# Mutating an antibody Fv against a putative transcriptional regulator

The target is a putative transcriptional regulator from Actinomycetes.

Target sequence: MEDGVTLPQFRMLVVLSTQGATNLVALAELLQVAPSTAMRMVDRLIAAGLADRQINPDNRRETLLQLTADGRRMVEDVTARRRAEIAAIVERLAPTQRAALVDALTAFNEAGGEPPVPAASDSELHPLGWTTV

Starting Fv, numbered sequentially along each chain: VH: QVQLVQSGAEVKKPGASVKVSCKASGYTFTSSIMVWVRQAPGQGLEWMGDLHPKEGYAFYSENFKGRVTMTRDTSTSTVYMELSSLRSEDTAVYYCARDNVRLDVVDHWGQGTLVTVSS VL: DIQMTQSPSSLSASVGDRVTITCQASQDIESLLSWYQQKPGKAPKLLIYYADRLEDGVPSRFSGSGSGQDYTLTISSLQPEDFATYYCLQIWSLPDTFGQGTKLEIK

Here is the predicted structure of the unmutated complex.
């Protein structure tokens, strides 16, 4: 909830960022919440100026939801801050600790049936929010 | 600083209507949600609905649907709540409150407006 | 609708006591839970938001905790001015719902 966004707000912003314009039902399904919950989340983002409604150009009876420029900027800013925070933590680790962390994450990914990832630095490895969306 | 100033106390007879105003200052009126909450004497807080000032639409509690209407005037930064077909059970203090949608919190409240419904 | 069940409905405690008040939601509300203090004749005042964030100007003896369905307000060392009724509010899903309130009396 730092810097003007809560975790639920951030999840909605990320979904809209990756999906582009989408309708409420699809958004509720992606977030695995009831439609009344998704509606509340979206209405709050619209009031905050982070999302807006537009009529679907291919179906005038459908309203699509999308990020505003401010909403996209918010996703970018939060993602950059998270990346910087993770980088700062990684830099405080001893080289052997960093290597052990990479080994542990690689083993975790392999146990999950994923192919090994090249030893990249910190920004694109983690499935749980350590990376850009 | 955020301030919400409500209209004064009202005494009404059953069957009448009441319209309470809430004037907002200290923030951008159209960038938040305005909530209405009531509290009957000795009772808890009851959400009545909220109004989205930018677009002017509202969501109402089913307990009041059909009797409550919320409107706003963006030029005066004022929200109105009108409750019709008043009953003695509608005697309560009515509050407006700001939902700070960036922080996901109802963070500021008006001083309250006592509405008394008596024959 | 999400029901918010607050416990206890009332309690008495002495100055200096540690007090806890709980609020249970009928479903996960993703920490979109706030706590309010209301004194007689006054509007509610925000204490805690997003389950555990202290509002500016609120004394540090107040703290919040919890996640999912279960939330707690703690007053670490009760003061005479803490006599009030306390409410939780969820705003995760429409309709917004309050707990029933907890009346705190100081012995």
């Amino acid at each position: 909830m730092e810097d003007g966004v809560t975790l639920p707000q951030f999840r909605m912003l990320v979904v809209l960022s990756t999906q582009g314009a989408t309708n409420l039902v699809a958004l509720a399904e992606l977030l695995q919440v009831a439609p009344s919950t998704a509606m509340r989340m979206v209405d709050r983002l619209i009031a905050a100026g982070l999302a807006d409604r537009q009529i679907n150009p291919d179906n005038r009876r459908e309203t699509l939801l999308q990020l505003t420029a401010d909403g996209r900027r918010m996703v970018e800013d939060v993602t950059a801050r998270r990346r910087a925070e993770i980088a700062a933590i990684v830099e405080r680790l001893a080289p052997t600790q960093r290597a052990a962390l990479v080994d542990a994450l690689t083993a975790f990914n392999e146990a999950g049936g994923e192919p090994p990832v090249p030893a990249a630095s910190d920004s694109e490895l983690h499935p749980l929010g350590w990376t850009t969306v | 600083q955020v301030q919400l100033v409500q209209s004064g106390a009202e005494v009404k007879k059953p069957g009448a209507s009441v319209k309470v105003s809430c004037k907002a200052s200290g923030y951008t009126f159209t960038s938040s949600i305005m909530v209405w909450v009531r509290q009957a004497p000795g009772q808890g807080l009851e959400w009545m609905g909220d109004l989205h000032p930018k677009e002017g639409y509202a969501f109402y509690s089913e307990n009041f649907k059909g009797r409550v209407t919320m409107t706003r005037d963006t030029s005066t930064s004022t929200v109105y709540m009108e409750l019709s077909s008043l009953r003695s059970e509608d005697t309560a203090v009515y509050y407006c409150a700001r939902d700070n949608v960036r922080l996901d919190v109802v963070d500021h409240w008006g001083q309250g407006t006592l509405v008394t419904v008596s024959s | 609708d999400i029901q918010m069940t607050q416990s206890p409905s009332s309690l008495s405690a002495s100055v200096g006591d540690r007090v806890t008040i709980t609020c249970q939601a009928s479903q996960d509300i993703e920490s979109l839970l706030s706590w309010y203090q209301q004194k007689p004749g006054k509007a509610p005042k925000l204490l805690i938001y997003y389950a555990d964030r202290l509002e500016d100007g609120v004394p540090s003896r107040f703290s919040g905790s919890g996640s999912g369905q279960d939330y707690t307000l703690t007053i670490s060392s009760l003061q005479p001015e803490d006599f009030a009724t306390y409410y939780c509010l969820q705003i995760w899903s429409l309709p917004d719902t309050f707990g029933q309130g907890t009346k705190l009396e100081i012995k």

All structures and binding outcomes described here are computed predictions, not measurements.

## 1. L:I91V

Binder residues carry H: (heavy chain) or L: (light chain), and target residues have no prefix. This mutation shortens L:Ile91, in CDR-L3, which rests against the target's Arg44.

It is predicted to be beneficial and is carried forward. Valine keeps the same contact with a smaller side chain, so the contacts do not explain the gain.

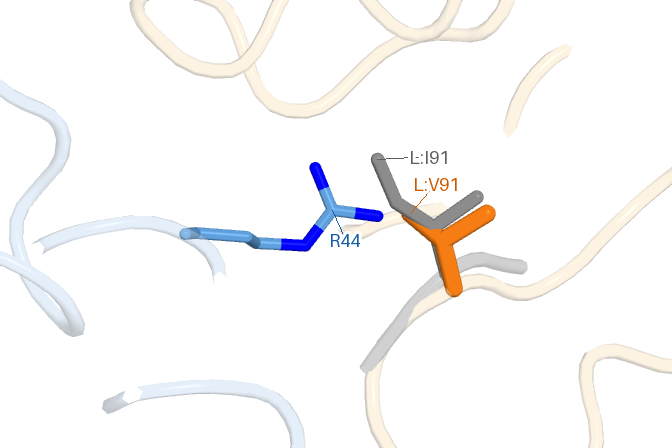
L:I91V beside target Arg44, with the old side chain gray, the new one orange and the target blue. These views use one predicted model apiece and draw its polar contacts as dashes; the discussion ignores those that don't recur across predictions.

## 2. H:E55I, H:L103A, L:Y50D and L:L94V

H:Glu55 forms a salt bridge with Arg53, and H:Leu103 grazes Thr6. L:Tyr50 lies against Thr6, and L:Leu94 against Met39 and Arg40.

The mutant ranks far lower than the best design so far and is dropped. No reliable bound arrangement emerges. Removing a charge pair while trimming several nonpolar surfaces may be too costly, but no single mutation can be blamed.

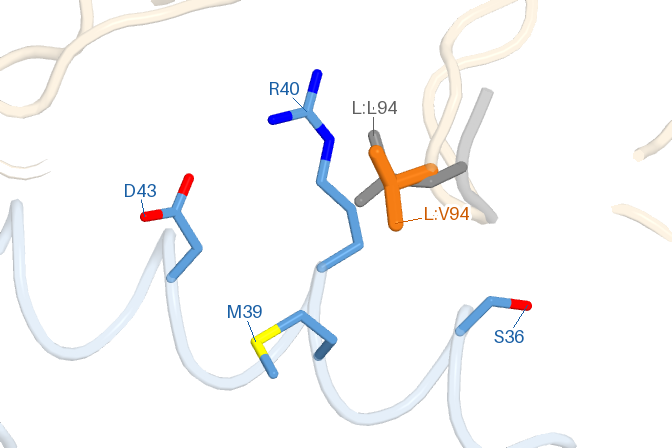
L:L94V with target Ser36, Met39, Arg40 and Asp43.

## 3. H:D104K and L:Y50L

H:Asp104, in CDR-H3, hydrogen-bonds to Thr6 and Gln9 and forms a salt bridge with Arg44. L:Tyr50, in CDR-L2, also touches Thr6.

The result is a large predicted loss, and neither mutation is kept. The Fv cannot be placed on the target with confidence. Lysine would put positive charge beside Arg44, a plausible cause, although the tyrosine replacement may contribute.

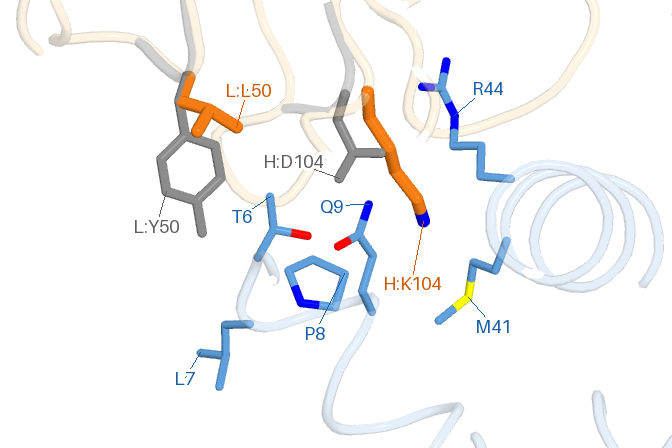
H:D104K and L:Y50L laid onto the earlier design's pose, with target Thr6, Pro8, Gln9 and Arg44.

## 4. H:R102F

H:Arg102, in CDR-H3, makes only glancing contact with Gly4, Thr6, Gln9, Ala48, Leu50 and Met74.

Phenylalanine is predicted to be deleterious, so this mutant is set aside. The ring settles against Ala48. In this setting, that small nonpolar contact may not make up for arginine's reach and polarity.

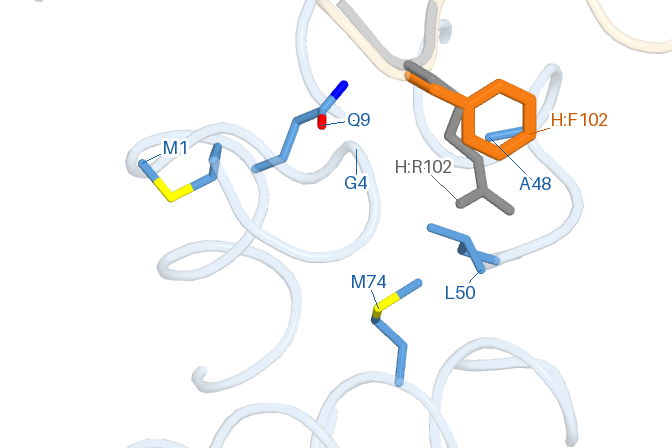
H:R102F with target Gly4, Gln9, Ala48, Leu50 and Met74.

## 5. H:H52N and H:L103E

H:His52, in CDR-H2, leans on Asp43 in a target helix, while H:Leu103, in CDR-H3, brushes Thr6.

This mutant ranks higher and becomes the best design so far. H:Asn52 hydrogen-bonds to the side chain and backbone of Asp43 and touches Ala47, whereas H:Glu103 still only brushes Thr6. H:Ile33 gains contact with Asp43 and Arg44, and H:Glu55 with Ile46. Meanwhile H:Tyr57 loses its hydrogen bonds to Asp43 and Arg53, and L:Leu94 leaves Met39. The asparagine amide, a good donor to oxygen atoms, is the likelier source of the gain, but neither mutation is tested alone.

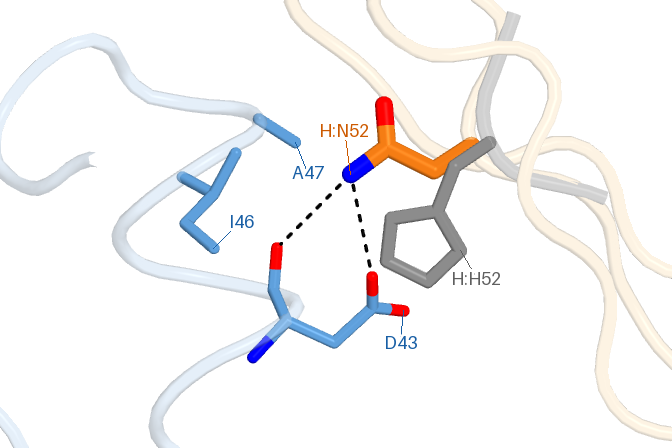
H:H52N with target Asp43, Ile46 and Ala47.

## 6. H:P53I, H:R102F, L:V91D and L:L94I

H:Pro53 has no lasting target contact, and H:Arg102 skims Gly4, Val5, Thr6 and Gln9. L:Val91 touches Arg44 and hydrogen-bonds to it through its own backbone. L:Leu94 rests on Arg40.

Together the mutations give a predicted gain, and all four are carried forward. L:Asp91 adds a salt bridge to Arg44. L:Ile94 contacts Met39 and Arg40 and makes a backbone-to-backbone hydrogen bond with Ser36. H:Phe102 meets Ala48, and although H:Ile53 stays out of contact, neighboring H:Lys54 now reaches Ile46 and Ala47. Salt bridges from H:Asp99 to Arg40 and from L:Glu30 to Arg11 disappear.

The new charge pair at Arg44 is an attractive but unproven explanation. Since H:R102F alone ranks lower, its cost here is presumably outweighed or altered by its companions.

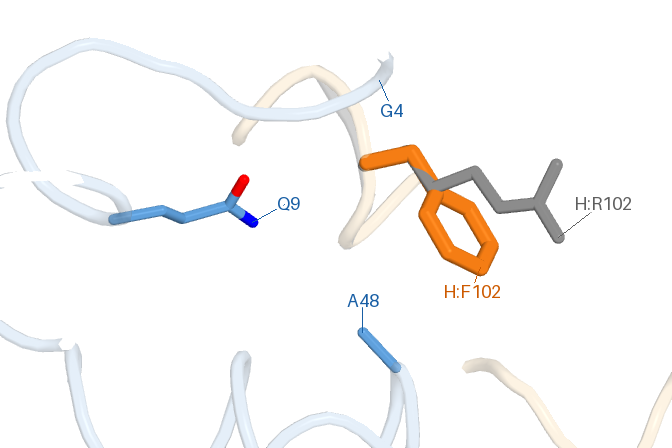
H:R102F with target Gly4, Gln9 and Ala48.

## 7. H:D99L and H:F102Y

Both positions lie in CDR-H3, where H:Asp99 pairs with the charge of Arg44 and H:Phe102 sits against Ala48.

The pair is predicted to be strongly deleterious and is discarded. H:Tyr102 keeps the Ala48 contact, but H:Leu99 finds no stable partner, and H:Asp104 loses its hydrogen bond to Thr6 and its packing against Gln9. Removing an acid from Arg44 probably matters most, though the added tyrosine hydroxyl cannot be cleared.

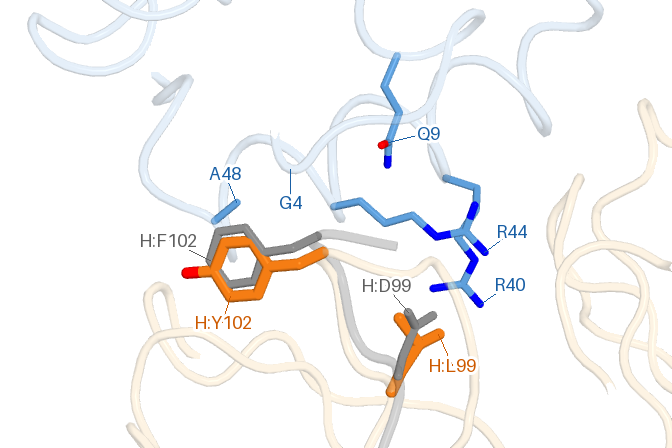
H:D99L and H:F102Y with target Gln9, Arg40, Arg44 and Ala48.

## 8. H:K54R, H:Y57P, H:F102Y and L:D91N

H:Lys54 lies against Ile46 and Ala47, H:Tyr57 has no persistent contact, and H:Phe102 touches Ala48. L:Asp91 engages Arg44 through packing, a salt bridge and a backbone hydrogen bond.

This mutant ranks lower and is not kept. H:Arg54 hydrogen-bonds to the backbones of Ile46 and Ala47, H:Pro57 grazes Arg53, and H:Tyr102 stays on Ala48. L:Asn91 retains only the backbone bond to Arg44, and H:Glu55 loses its bridge to Arg53. Neutralizing another partner of Arg44 may explain the loss, but this mutant also shares H:F102Y with the previous one.

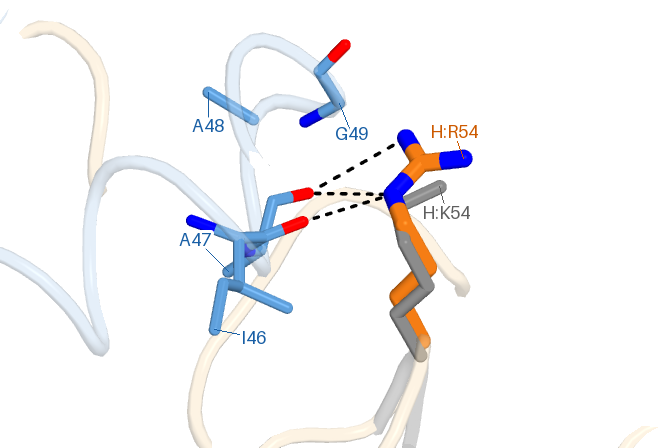
H:K54R with target Ile46, Ala47, Ala48 and Gly49.

## 9. H:I33F, H:F59L, L:S93Y and L:I94L

All four positions face one helical stretch. H:Ile33, in CDR-H1, contacts Asp43, Arg44 and Ala47, and H:Phe59 covers Met39 and Asp43. L:Ser93 hydrogen-bonds to Ser36 and Thr37, while L:Ile94 meets Ser36, Met39 and Arg40.

A large predicted loss follows, and the mutations are dropped. There is no dependable model of the complex to inspect. Aromatic rings at H:33 and L:93 may crowd the helix, and leucine at H:59 may cover it less well.

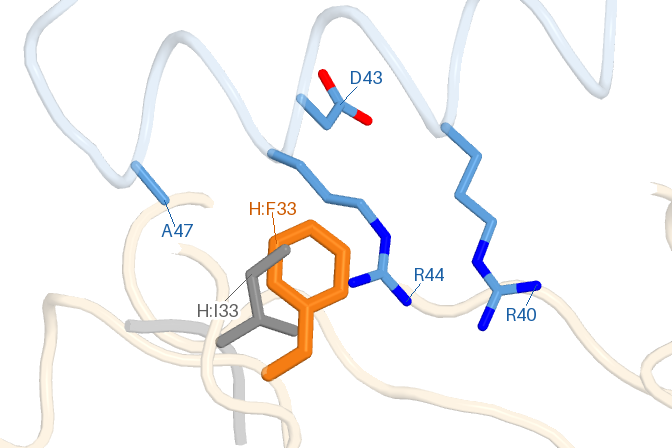
H:I33F with target Arg40, Asp43, Arg44 and Ala47.

## 10. H:E55T and L:I94L

H:Glu55, in CDR-H2, touches Ile46 and bridges to Arg53. L:Ile94 lies against Met39 and Arg40, its backbone bonded to that of Ser36.

The combination is predicted to be neutral and is not adopted. Leucine reproduces the isoleucine contacts, while threonine gives up the salt bridge and scarcely reaches Ile46. This suggests that the Arg53 bridge is dispensable.

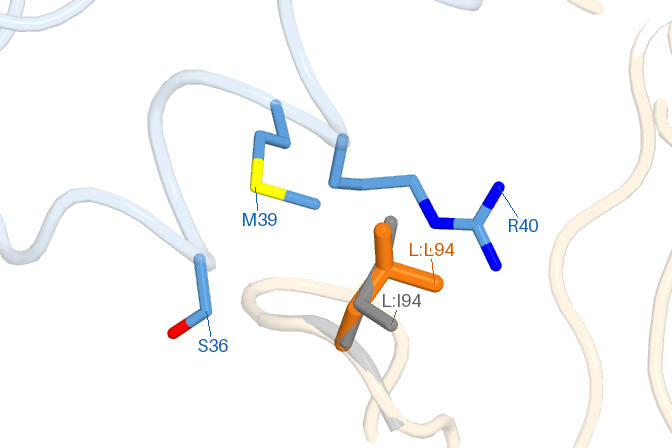
L:I94L with target Ser36, Met39 and Arg40.

## 11. H:Y57L and L:L32G

H:Tyr57, in CDR-H2, has no consistent target partner, and L:Leu32, in CDR-L1, only skims Pro8 and Arg44.

The mutant ranks about level with the best design so far, which stays. H:Leu57 grazes Arg53, and L:Gly32 makes no lasting contact. L:Glu30 regains its bridge to Arg11, but H:Glu55 approaches the like-charged Asp43, and some light-chain packing against Arg44 and Val33 is lost. Both mutated positions appear peripheral, or these shifts may cancel.

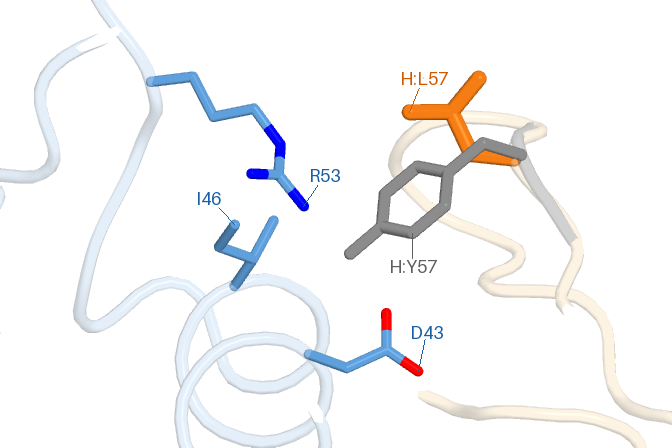
H:Y57L with target Asp43, Ile46 and Arg53.

## 12. L:S93G

L:Ser93, in CDR-L3, hydrogen-bonds to Ser36 and Thr37 and rests against the latter.

Removing its side chain brings neither a predicted gain nor a loss, and serine is retained. Glycine hardly touches either residue, but neighboring L:Trp92 gains a hydrogen bond to Thr37, which may compensate.

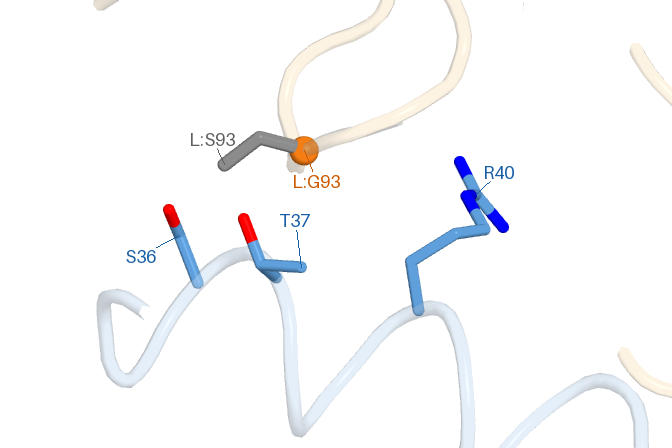
L:S93G with target Ser36, Thr37 and Arg40.

## 13. H:S32H

H:Ser32, in CDR-H1, makes marginal contact with Ala47.

Histidine is predicted to be neutral and is not carried forward. Its contact with Ala47 is equally faint, suggesting an edge position with room for a larger side chain.

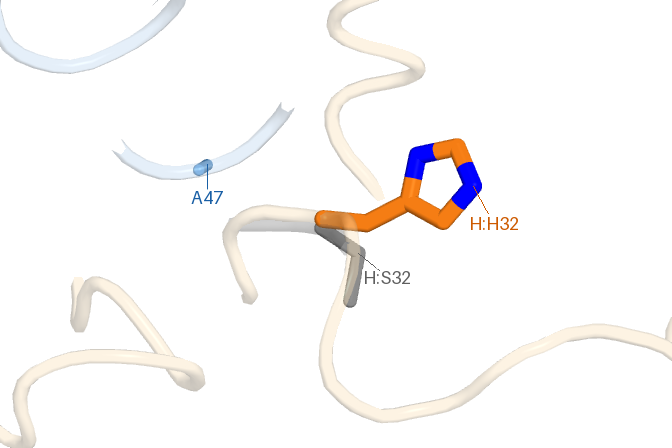
H:S32H with target Ala47.

## 14. H:D50E

H:Asp50, in CDR-H2, forms a salt bridge with Arg40 while lying near the negatively charged Asp43.

The ranking is essentially unchanged, so aspartate stays. Glutamate keeps both the bridge and the like-charge neighbor. H:Asp99 and L:Asp91 gain polar contacts with Arg40, H:Lys54 trades Ile46 for Gly49, and L:Tyr50 leaves Pro8. The site seems to accept an acid of either length.

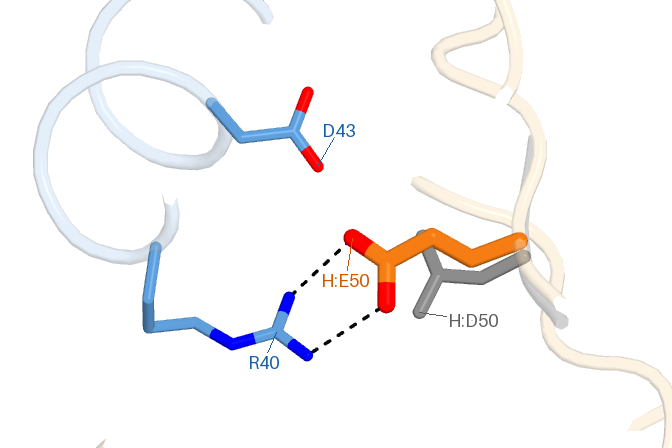
H:D50E with target Arg40 and Asp43.

## The final design and what the target favors

The best design overall is mutant 6, which differs from the start by H:H52N, H:P53I, H:R102F, H:L103E, L:I91D and L:L94I. It ranks far higher than the start, and its interface is predicted with moderate confidence.

Final sequence: VH: QVQLVQSGAEVKKPGASVKVSCKASGYTFTSSIMVWVRQAPGQGLEWMGDLNIKEGYAFYSENFKGRVTMTRDTSTSTVYMELSSLRSEDTAVYYCARDNVFEDVVDHWGQGTLVTVSS VL: DIQMTQSPSSLSASVGDRVTITCQASQDIESLLSWYQQKPGKAPKLLIYYADRLEDGVPSRFSGSGSGQDYTLTISSLQPEDFATYYCLQDWSIPDTFGQGTKLEIK

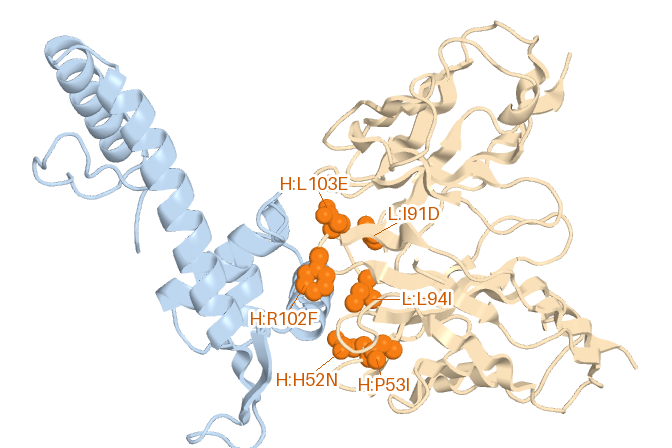
The final complex, with the target pale blue, the binder pale orange and side chains that differ from the start as orange spheres.

The predictions favor acidic side chains around the target's helical arginines: H:Asp99, H:Asp104 and L:Asp91 at Arg44, and H:Asp50 (or glutamate) and L:Asp96 at Arg40. Neighboring Asp43 appears to suit a neutral hydrogen-bond donor such as H:Asn52. Nonpolar packing surrounds this polar center, from H:Ile33, H:Phe59, H:Val101, L:Trp92 and isoleucine or leucine at L:94. Position L:93 accepts serine or glycine, and H:32, H:55, H:57 and L:32 tolerate some change.

The predictions disfavor neutralizing or reversing the acids facing Arg44, and placing bulky rings at H:33 or L:93. Both cautions are inferred from mutants with several mutations, so the cost of each alone remains uncertain.